Client: I have an antibody Fv and its target, a carrier domain-containing protein.

The target sequence is: MSKETFLANFLSVTDFQNPVEVTMDTLLKDLPEWDSLAALGVIIMFDTEYGQTITGDDLSKAKSVGDLYQMLRH

The starting design is: VH: QVQLQESGAELVRPGASVKLSCKASGYFFIRKYMNWVKQRPGQGLEWIGNINPRDGDINYNQKFKDKATLTVDKSSNTAYIQLSSPTSEDSAVYYCTRLFAQIIYWGQGTTLTVSA VL: DIQLTQSPALMSASPGEKVTMTCSASSSVKPLYWYQQKPRSSPKPWIYLTSKLASGVPARFSGSGSGTSYSLTISSMEAEDAATYYCQQYDVQQTTFGGGTKLELK

Predicted starting complex, target first:
Amino acid sequence: MSKETFLANFLSVTDFQNPVEVTMDTLLKDLPEWDSLAALGVIIMFDTEYGQTITGDDLSKAKSVGDLYQMLRH
Amino acid sequence: QVQLQESGAELVRPGASVKLSCKASGYFFIRKYMNWVKQRPGQGLEWIGNINPRDGDINYNQKFKDKATLTVDKSSNTAYIQLSSPTSEDSAVYYCTRLFAQIIYWGQGTTLTVSA
Amino acid sequence: DIQLTQSPALMSASPGEKVTMTCSASSSVKPLYWYQQKPRSSPKPWIYLTSKLASGVPARFSGSGSGTSYSLTISSMEAEDAATYYCQQYDVQQTTFGGGTKLELK
């Protein structure tokens, strides 16, 4: 699963109003528009794009975008 | 894919109000502001303002606050710009633009000519 | 309000020359966008997020910068690169364009 595709999907589902550069090292807390709606978008992304159900508790353990990427399974 | 389709070219007399449209497609849920940009012949780009189709929230460039009125029809995913009391200074190409993910998409532009 | 000043307003370069143009902001901006525009055409997305090339943009182009100082560089001028280049800062409450740099083939 491509890291570039994951970053593109992440930015699509979080739908931030202002542009932001994101890498695997980017901390979620450092994203100015990171909020509960963005988190919900990520949960939906795992289901719709990757066929994987994750919970808010699973998400709360991630600190970086890379941590989210590492949650993918085959 | 995100697509922005603008209305056709307009020729108007001075003072005749005109309304240009920009329809977005390929993305049905709209949380993003639609921006309007003006370019006079041989001149640079000027941001006019934007409107959020979901709730109608508007930001204006102060220069255009008394010239332009931005509206939206969210059922058709269409944004509008209305120009009051057009003069030859309003003759320009008008673009709509929208941020999607990290890229700013542009409509094809609408040429407005205000006859002398 | 943020002002963007592009320099130079007009420049020329021969094929093969390195080209660098700048976009200066009155206060810190992040990120910056660049557009290429040819006569009778709409602006084309060229560089986004300061340094990323838009689809179809040749690898000879690069963007860099931070804070108030940004640049667009062409490592080796080609005839097709003659155009006007605009920088843009994007903020949902206020977006600003630079005045443009016209690049001509010498």

How does it sit?

Consultant: All structures and binding effects here are computed, not measured. HC and LC denote the binder's heavy and light chains, and numbering is sequential along each chain.

The Fv grips mainly the target loop from Asp15 to Val20. In CDR-H1, HC Lys32 forms a salt bridge with target Asp15, and HC Tyr33 rests on target Gln17. HC Leu99 and LC Pro31, Tyr33 and Tyr90 surround target Pro19, while HC Ala101 and Gln102 reach Leu11 on a target helix. Each trial is compared with the reference, the best design so far.

Client: Does predicted affinity rise or fall with HC p.Arg31Lys, HC p.Gln102Phe and LC p.Val92Asn?

Consultant: It falls sharply. In the reference, the backbones of HC Arg31 and LC Val92 hydrogen-bond to target Gln17 and Asn18 respectively, and HC Gln102 bonds to the target's Val20 backbone. Phenylalanine's side chain cannot make that last bond, but the variant has no reliable placement, and blame cannot be divided.

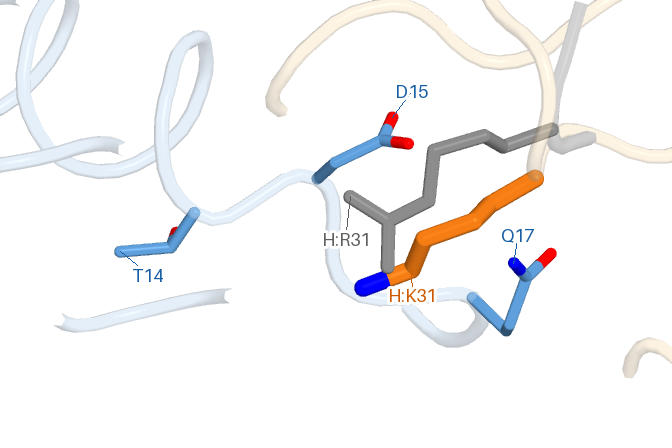
HC p.Arg31Lys near target Thr14, Asp15 and Gln17, with the old side chain gray, the new one orange and target residues blue. Here and below, any dashes link polar atoms that lie close in one sampled model; the description keeps to bonds found in a majority of the models.

Client: Which better describes HC p.Leu99Gly, a stronger predicted binder or a weaker one?

Consultant: A much weaker one. This CDR-H3 leucine lies against target Asn18 and Pro19, and without it no dependable binding mode emerges. Glycine probably leaves a cavity and loosens the loop.

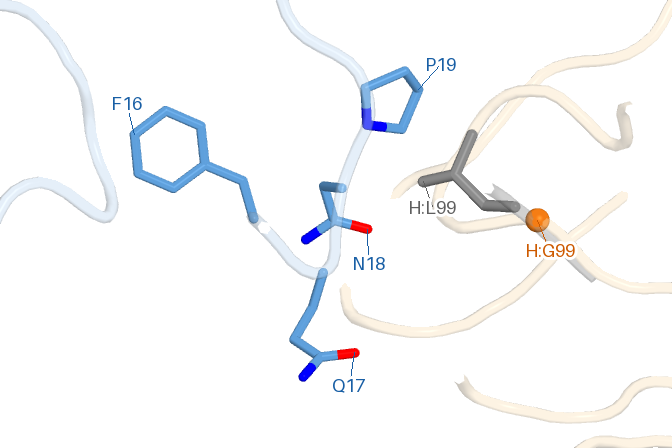
HC p.Leu99Gly laid onto the reference pose, with target Phe16 through Pro19.

Client: Weaker or stronger in the predictions: HC p.Phe100Asp with LC p.Pro31Phe and p.Leu49Val?

Consultant: Far weaker. In the reference, HC Phe100 grazes target Ser12, LC Pro31 meets target Pro19, and LC Leu49 skims target Pro19 through Glu21. The variant's position is uncertain. Aspartate might repel this acidic surface, or phenylalanine might crowd target Pro19, but neither is tested alone.

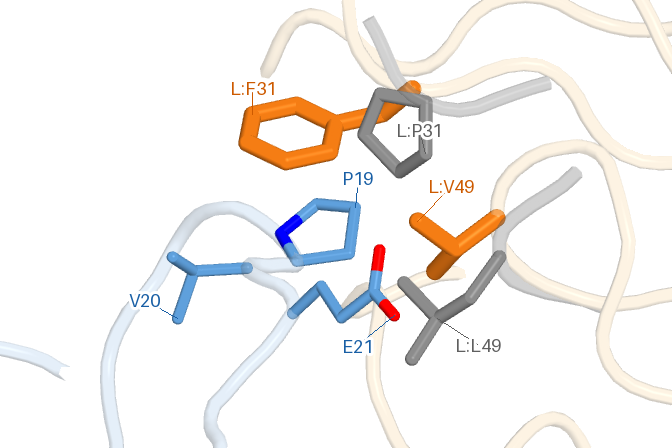
LC p.Pro31Phe and p.Leu49Val laid onto the reference pose, with target Pro19, Val20 and Glu21.

Client: How does modelled binding shift, if at all, with HC p.Gln102Asn?

Consultant: It shifts strongly upward, and this becomes the reference. Asparagine keeps the hydrogen bond to the target's Val20 backbone but leans on target Pro19 instead of Leu11. HC Arg98 gains a salt bridge with target Asp15, and HC Phe100 settles against that same residue. The shorter amide seems to let CDR-H3 sit more snugly.

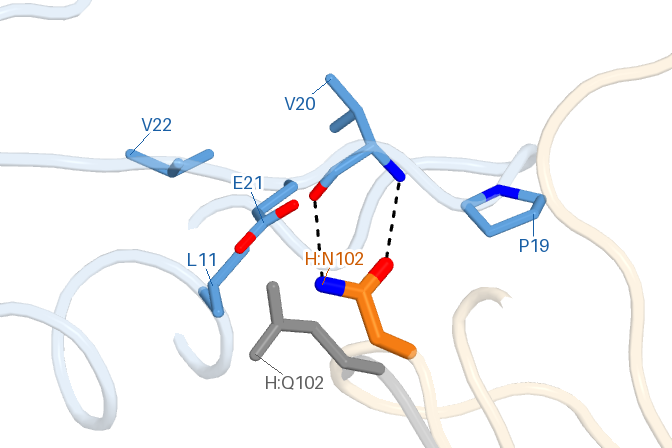
HC p.Gln102Asn with target Leu11 and Pro19 through Val22.

Client: Is HC p.Phe28Tyr expected to gain or lose affinity?

Consultant: Neither; predicted affinity is about the same. Neither ring makes lasting contact from this CDR-H1 position, so the added hydroxyl has no apparent partner.

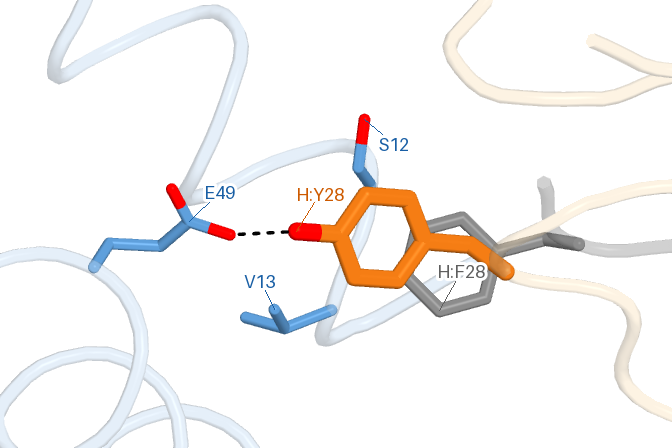
HC p.Phe28Tyr with target Ser12, Val13 and Glu49.

Client: Would HC p.Phe28Leu make a stronger or a weaker binder?

Consultant: A roughly equivalent one, by prediction. Leucine also stays clear of the target, suggesting that an aromatic ring is unnecessary here.

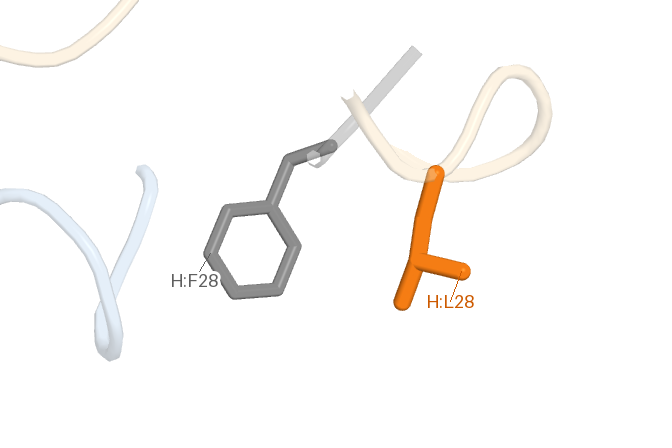
HC p.Phe28Leu, with the reference laid onto the new pose and no target residue near enough to draw.

Client: Weaker or stronger with HC p.Arg54Leu?

Consultant: Neither, in the model. This CDR-H2 arginine only brushes target Leu37, and leucine finds no steady partner. HC Arg98 and Phe100 also let go of target Asp15, so those contacts alone probably do not explain the gain from HC Asn102.

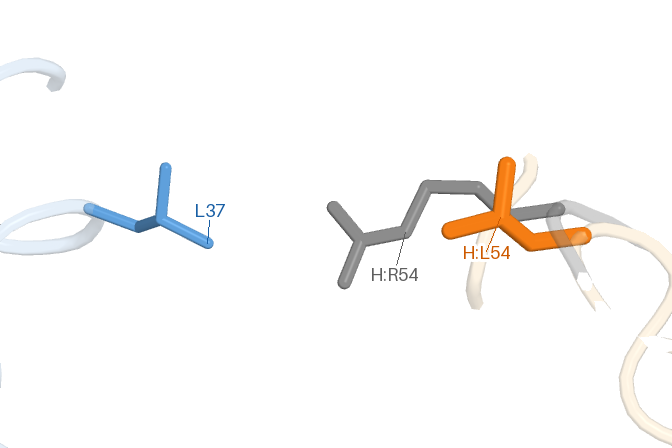
HC p.Arg54Leu with target Leu37.

Client: Does binding shift with HC p.Phe28Thr, p.Lys32Arg and p.Phe100Tyr together?

Consultant: Predicted binding hardly moves. HC position 28 remains out of contact. HC Lys32 lies against target Asp15 and Gln17, whereas arginine concentrates on Asp15, making a salt bridge and bonding to its backbone. HC Tyr100 trades packing on target Ser12 and Asp15 for a hydrogen bond to Ser12. LC Leu49 reaches target Glu21, but HC Arg98 loses its salt bridge, so gains and losses may cancel.

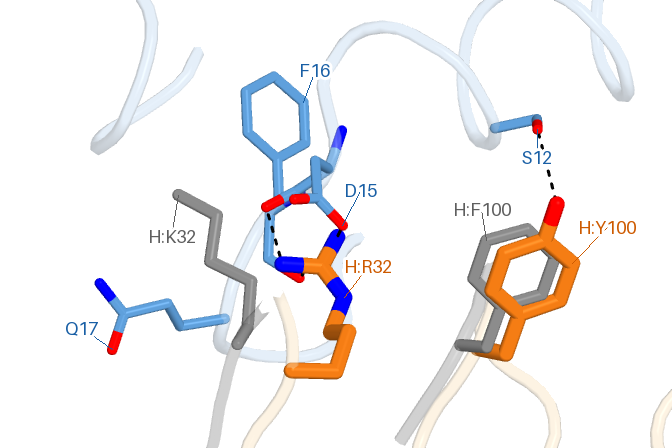
HC p.Lys32Arg and p.Phe100Tyr with target Ser12, Asp15, Phe16 and Gln17.

Client: Does HC p.Ala101Val gain or lose affinity?

Consultant: It loses predicted affinity. Alanine touches target Leu11, and valine touches Ser12 as well. However, HC Phe100 comes away from target Ser12 and Asp15, and the HC Arg98 salt bridge opens. The branched side chain likely needs more room than the helix allows, displacing its neighbors.

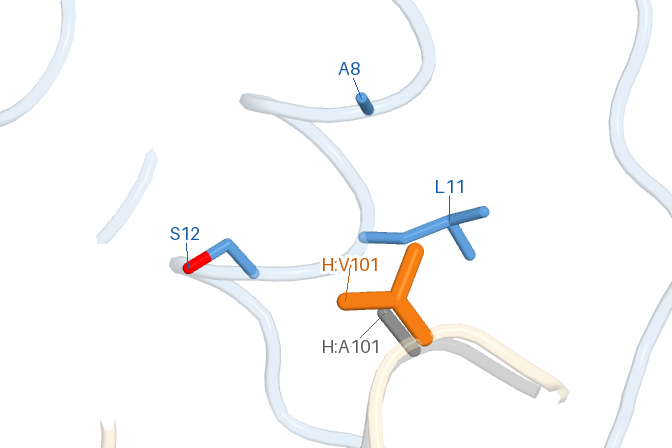
HC p.Ala101Val with target Ala8, Leu11 and Ser12.

Client: Which describes HC p.Lys32Arg and p.Phe100Tyr combined with LC p.Lys52Asn, stronger or weaker?

Consultant: A weaker binder, as computed. LC Lys52 in CDR-L2 forms a salt bridge with target Glu21, which the shorter, neutral asparagine gives up. HC Arg32 keeps only the contact with target Gln17, HC Tyr100 packs as phenylalanine does, and HC Arg98 releases target Asp15. The HC pair is tolerated alongside p.Phe28Thr, so losing LC Lys52 is the likeliest cause, though it is not isolated.

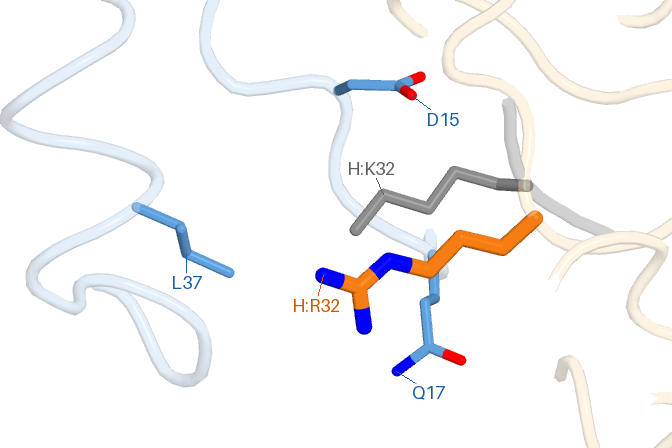
HC p.Lys32Arg with target Asp15, Gln17 and Leu37.

Client: Weaker or stronger: the binder with HC p.Arg31Val?

Consultant: Neither; it is predicted to bind about equally. In this reference the arginine merely grazes target Thr14, so little seems lost when valine makes no lasting contact.

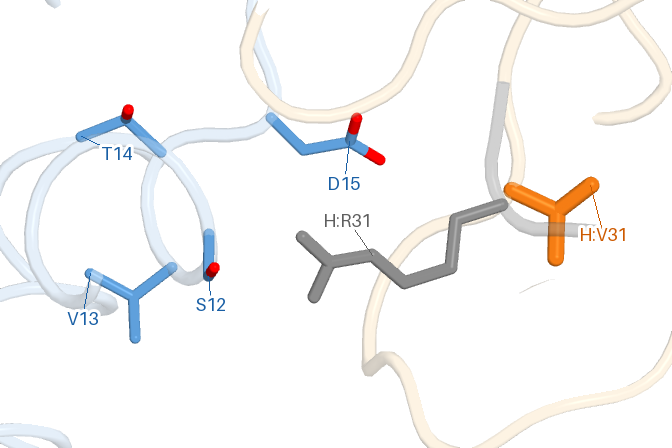
HC p.Arg31Val with target Ser12 through Asp15.

Client: Can you tell me how binding shifts with HC p.Phe28Ala?

Consultant: It shows no real shift in the predictions. Alanine, like phenylalanine, does not engage the target, and LC Leu49 meets target Glu21 without evident benefit. Size appears unimportant at HC position 28.

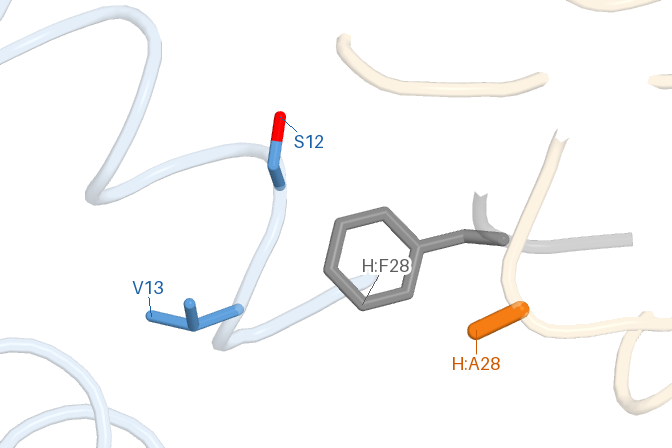
HC p.Phe28Ala with target Ser12 and Val13.

Client: Is affinity gained or lost with LC p.Val92Pro?

Consultant: Predicted affinity is lost. Both residues rest on target Gln17 and Asn18 from CDR-L3, but only valine makes the backbone hydrogen bond to Asn18. Proline has no backbone NH to donate and stiffens the loop, which plausibly explains the loss.

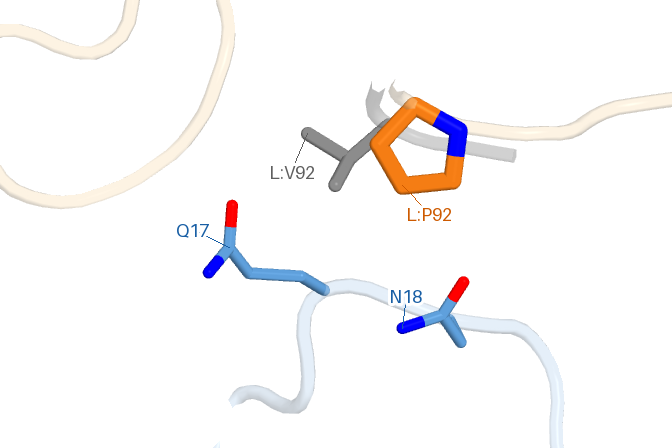
LC p.Val92Pro with target Gln17 and Asn18.

Client: Do HC p.Arg31Phe, HC p.Arg98Asp and LC p.Asp91Glu give a stronger or a weaker binder?

Consultant: A weaker one, in the model. HC Phe31 loses arginine's faint touch on target Thr14, and LC Glu91 skims target Asn18 just as aspartate does. HC Asp98 replaces a salt bridge partner of target Asp15 with a like charge. The Fv repositions, parting HC Phe100 from target Asp15 and HC Ala101 from target Leu11, while LC Leu49 and Lys52 press on target Glu21. Charge repulsion is a plausible cause, but unproven.

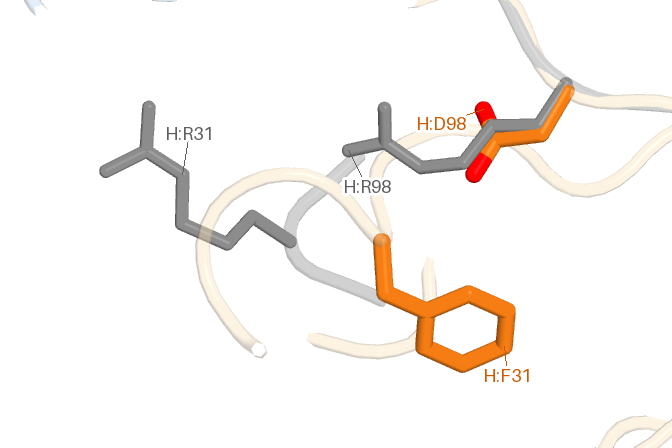
HC p.Arg31Phe and p.Arg98Asp, with the reference laid onto the new pose and no target residue near enough to draw.

Client: Weaker or stronger with HC p.Pro53Thr, HC p.Phe100His and LC p.Pro31Ser?

Consultant: Stronger by prediction, and this becomes the reference. HC His100 keeps phenylalanine's packing on target Ser12 and Asp15 and hydrogen-bonds to both, so a polar ring seems to suit this polar patch. HC position 53 stays out of contact, and LC Ser31 touches target Pro19 more lightly than proline does.

CDR-H1 also rearranges. HC Lys32 leaves target Asp15, HC Ile30 bonds to that aspartate through its backbone and meets target Leu37, and HC Arg31 bonds to the target's Thr14 backbone. No single substitution can take the credit.

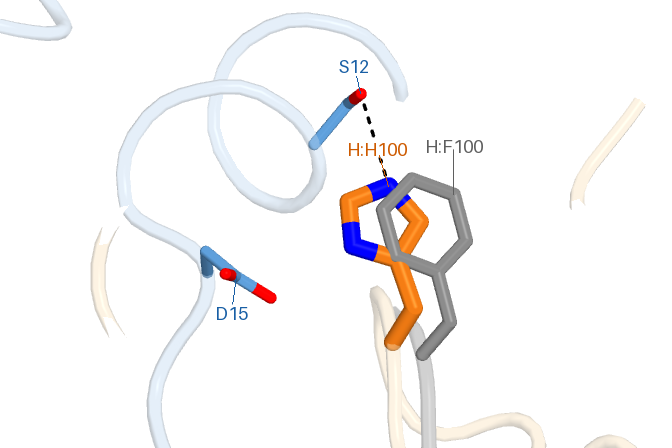
HC p.Phe100His with target Ser12 and Asp15.

Client: How does binding shift with HC p.Arg31Phe, p.His100Asn and p.Ala101Leu?

Consultant: Modelled binding drops steeply. In this reference, HC Arg31 forms salt bridges with target Glu33 and Asp35 and bonds to the target backbone at Thr14, Asp15 and Glu33; phenylalanine keeps none of this. HC Asn100 retains only the hydrogen bond to target Asp15, and HC Leu101 moves from target Leu11 to Asn18 and Pro19. The Fv shifts, making new contacts with target Val13, Ile44 and Glu49 but losing those of HC Ile30 and Tyr33. Any of the substitutions could contribute.

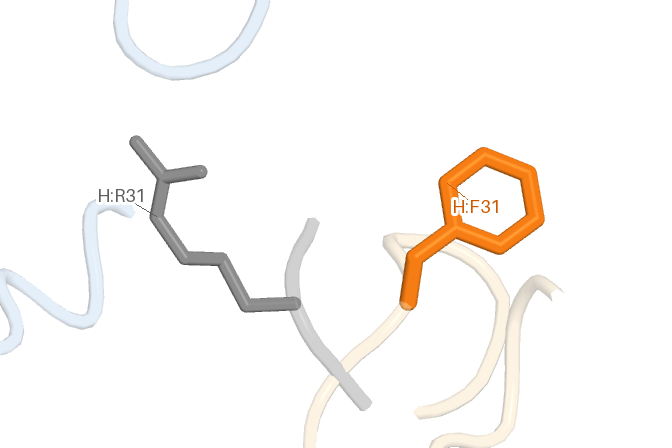
HC p.Arg31Phe, with the reference laid onto the new pose and no target residue near enough to draw.

Client: Which design comes out best?

Consultant: The one carrying HC p.Pro53Thr, p.Phe100His and p.Gln102Asn with LC p.Pro31Ser. It is predicted to bind far better than the start, with a confidently modelled interface.

Its sequence is: VH: QVQLQESGAELVRPGASVKLSCKASGYFFIRKYMNWVKQRPGQGLEWIGNINTRDGDINYNQKFKDKATLTVDKSSNTAYIQLSSPTSEDSAVYYCTRLHANIIYWGQGTTLTVSA VL: DIQLTQSPALMSASPGEKVTMTCSASSSVKSLYWYQQKPRSSPKPWIYLTSKLASGVPARFSGSGSGTSYSLTISSMEAEDAATYYCQQYDVQQTTFGGGTKLELK

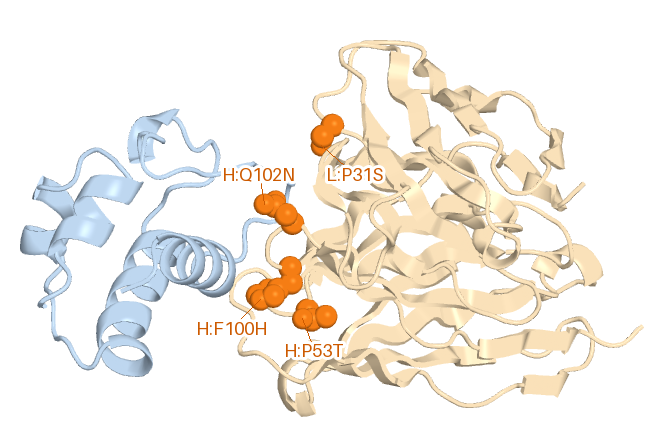
The whole final complex, target pale blue and binder pale orange, with side chains that differ from the start as orange spheres.

Client: What does this target want from a binder?

Consultant: The predictions favor a close fit around target Asn18 and Pro19: hydrophobic HC Leu99, the LC Tyr33 and Tyr90 rings, and a backbone at LC position 92 that can hydrogen-bond. They favor a short amide at HC position 102 for the target's Val20 backbone, and a small residue at HC position 101 against target Leu11.

With less certainty, they favor a polar ring at HC position 100 for target Ser12 and Asp15, and positive charges facing the target's acids: LC Lys52 for Glu21, and HC Arg31 for Glu33 and Asp35 once CDR-H1 sits as in the final design. HC positions 28 and 54 tolerate the substitutions tried but gain nothing.

The predictions argue against glycine at HC position 99, extra bulk at HC position 101 and proline at LC position 92. Acidic residues at HC positions 98 and 100, near target Asp15, also look unfavorable, though they appear only in combined substitutions.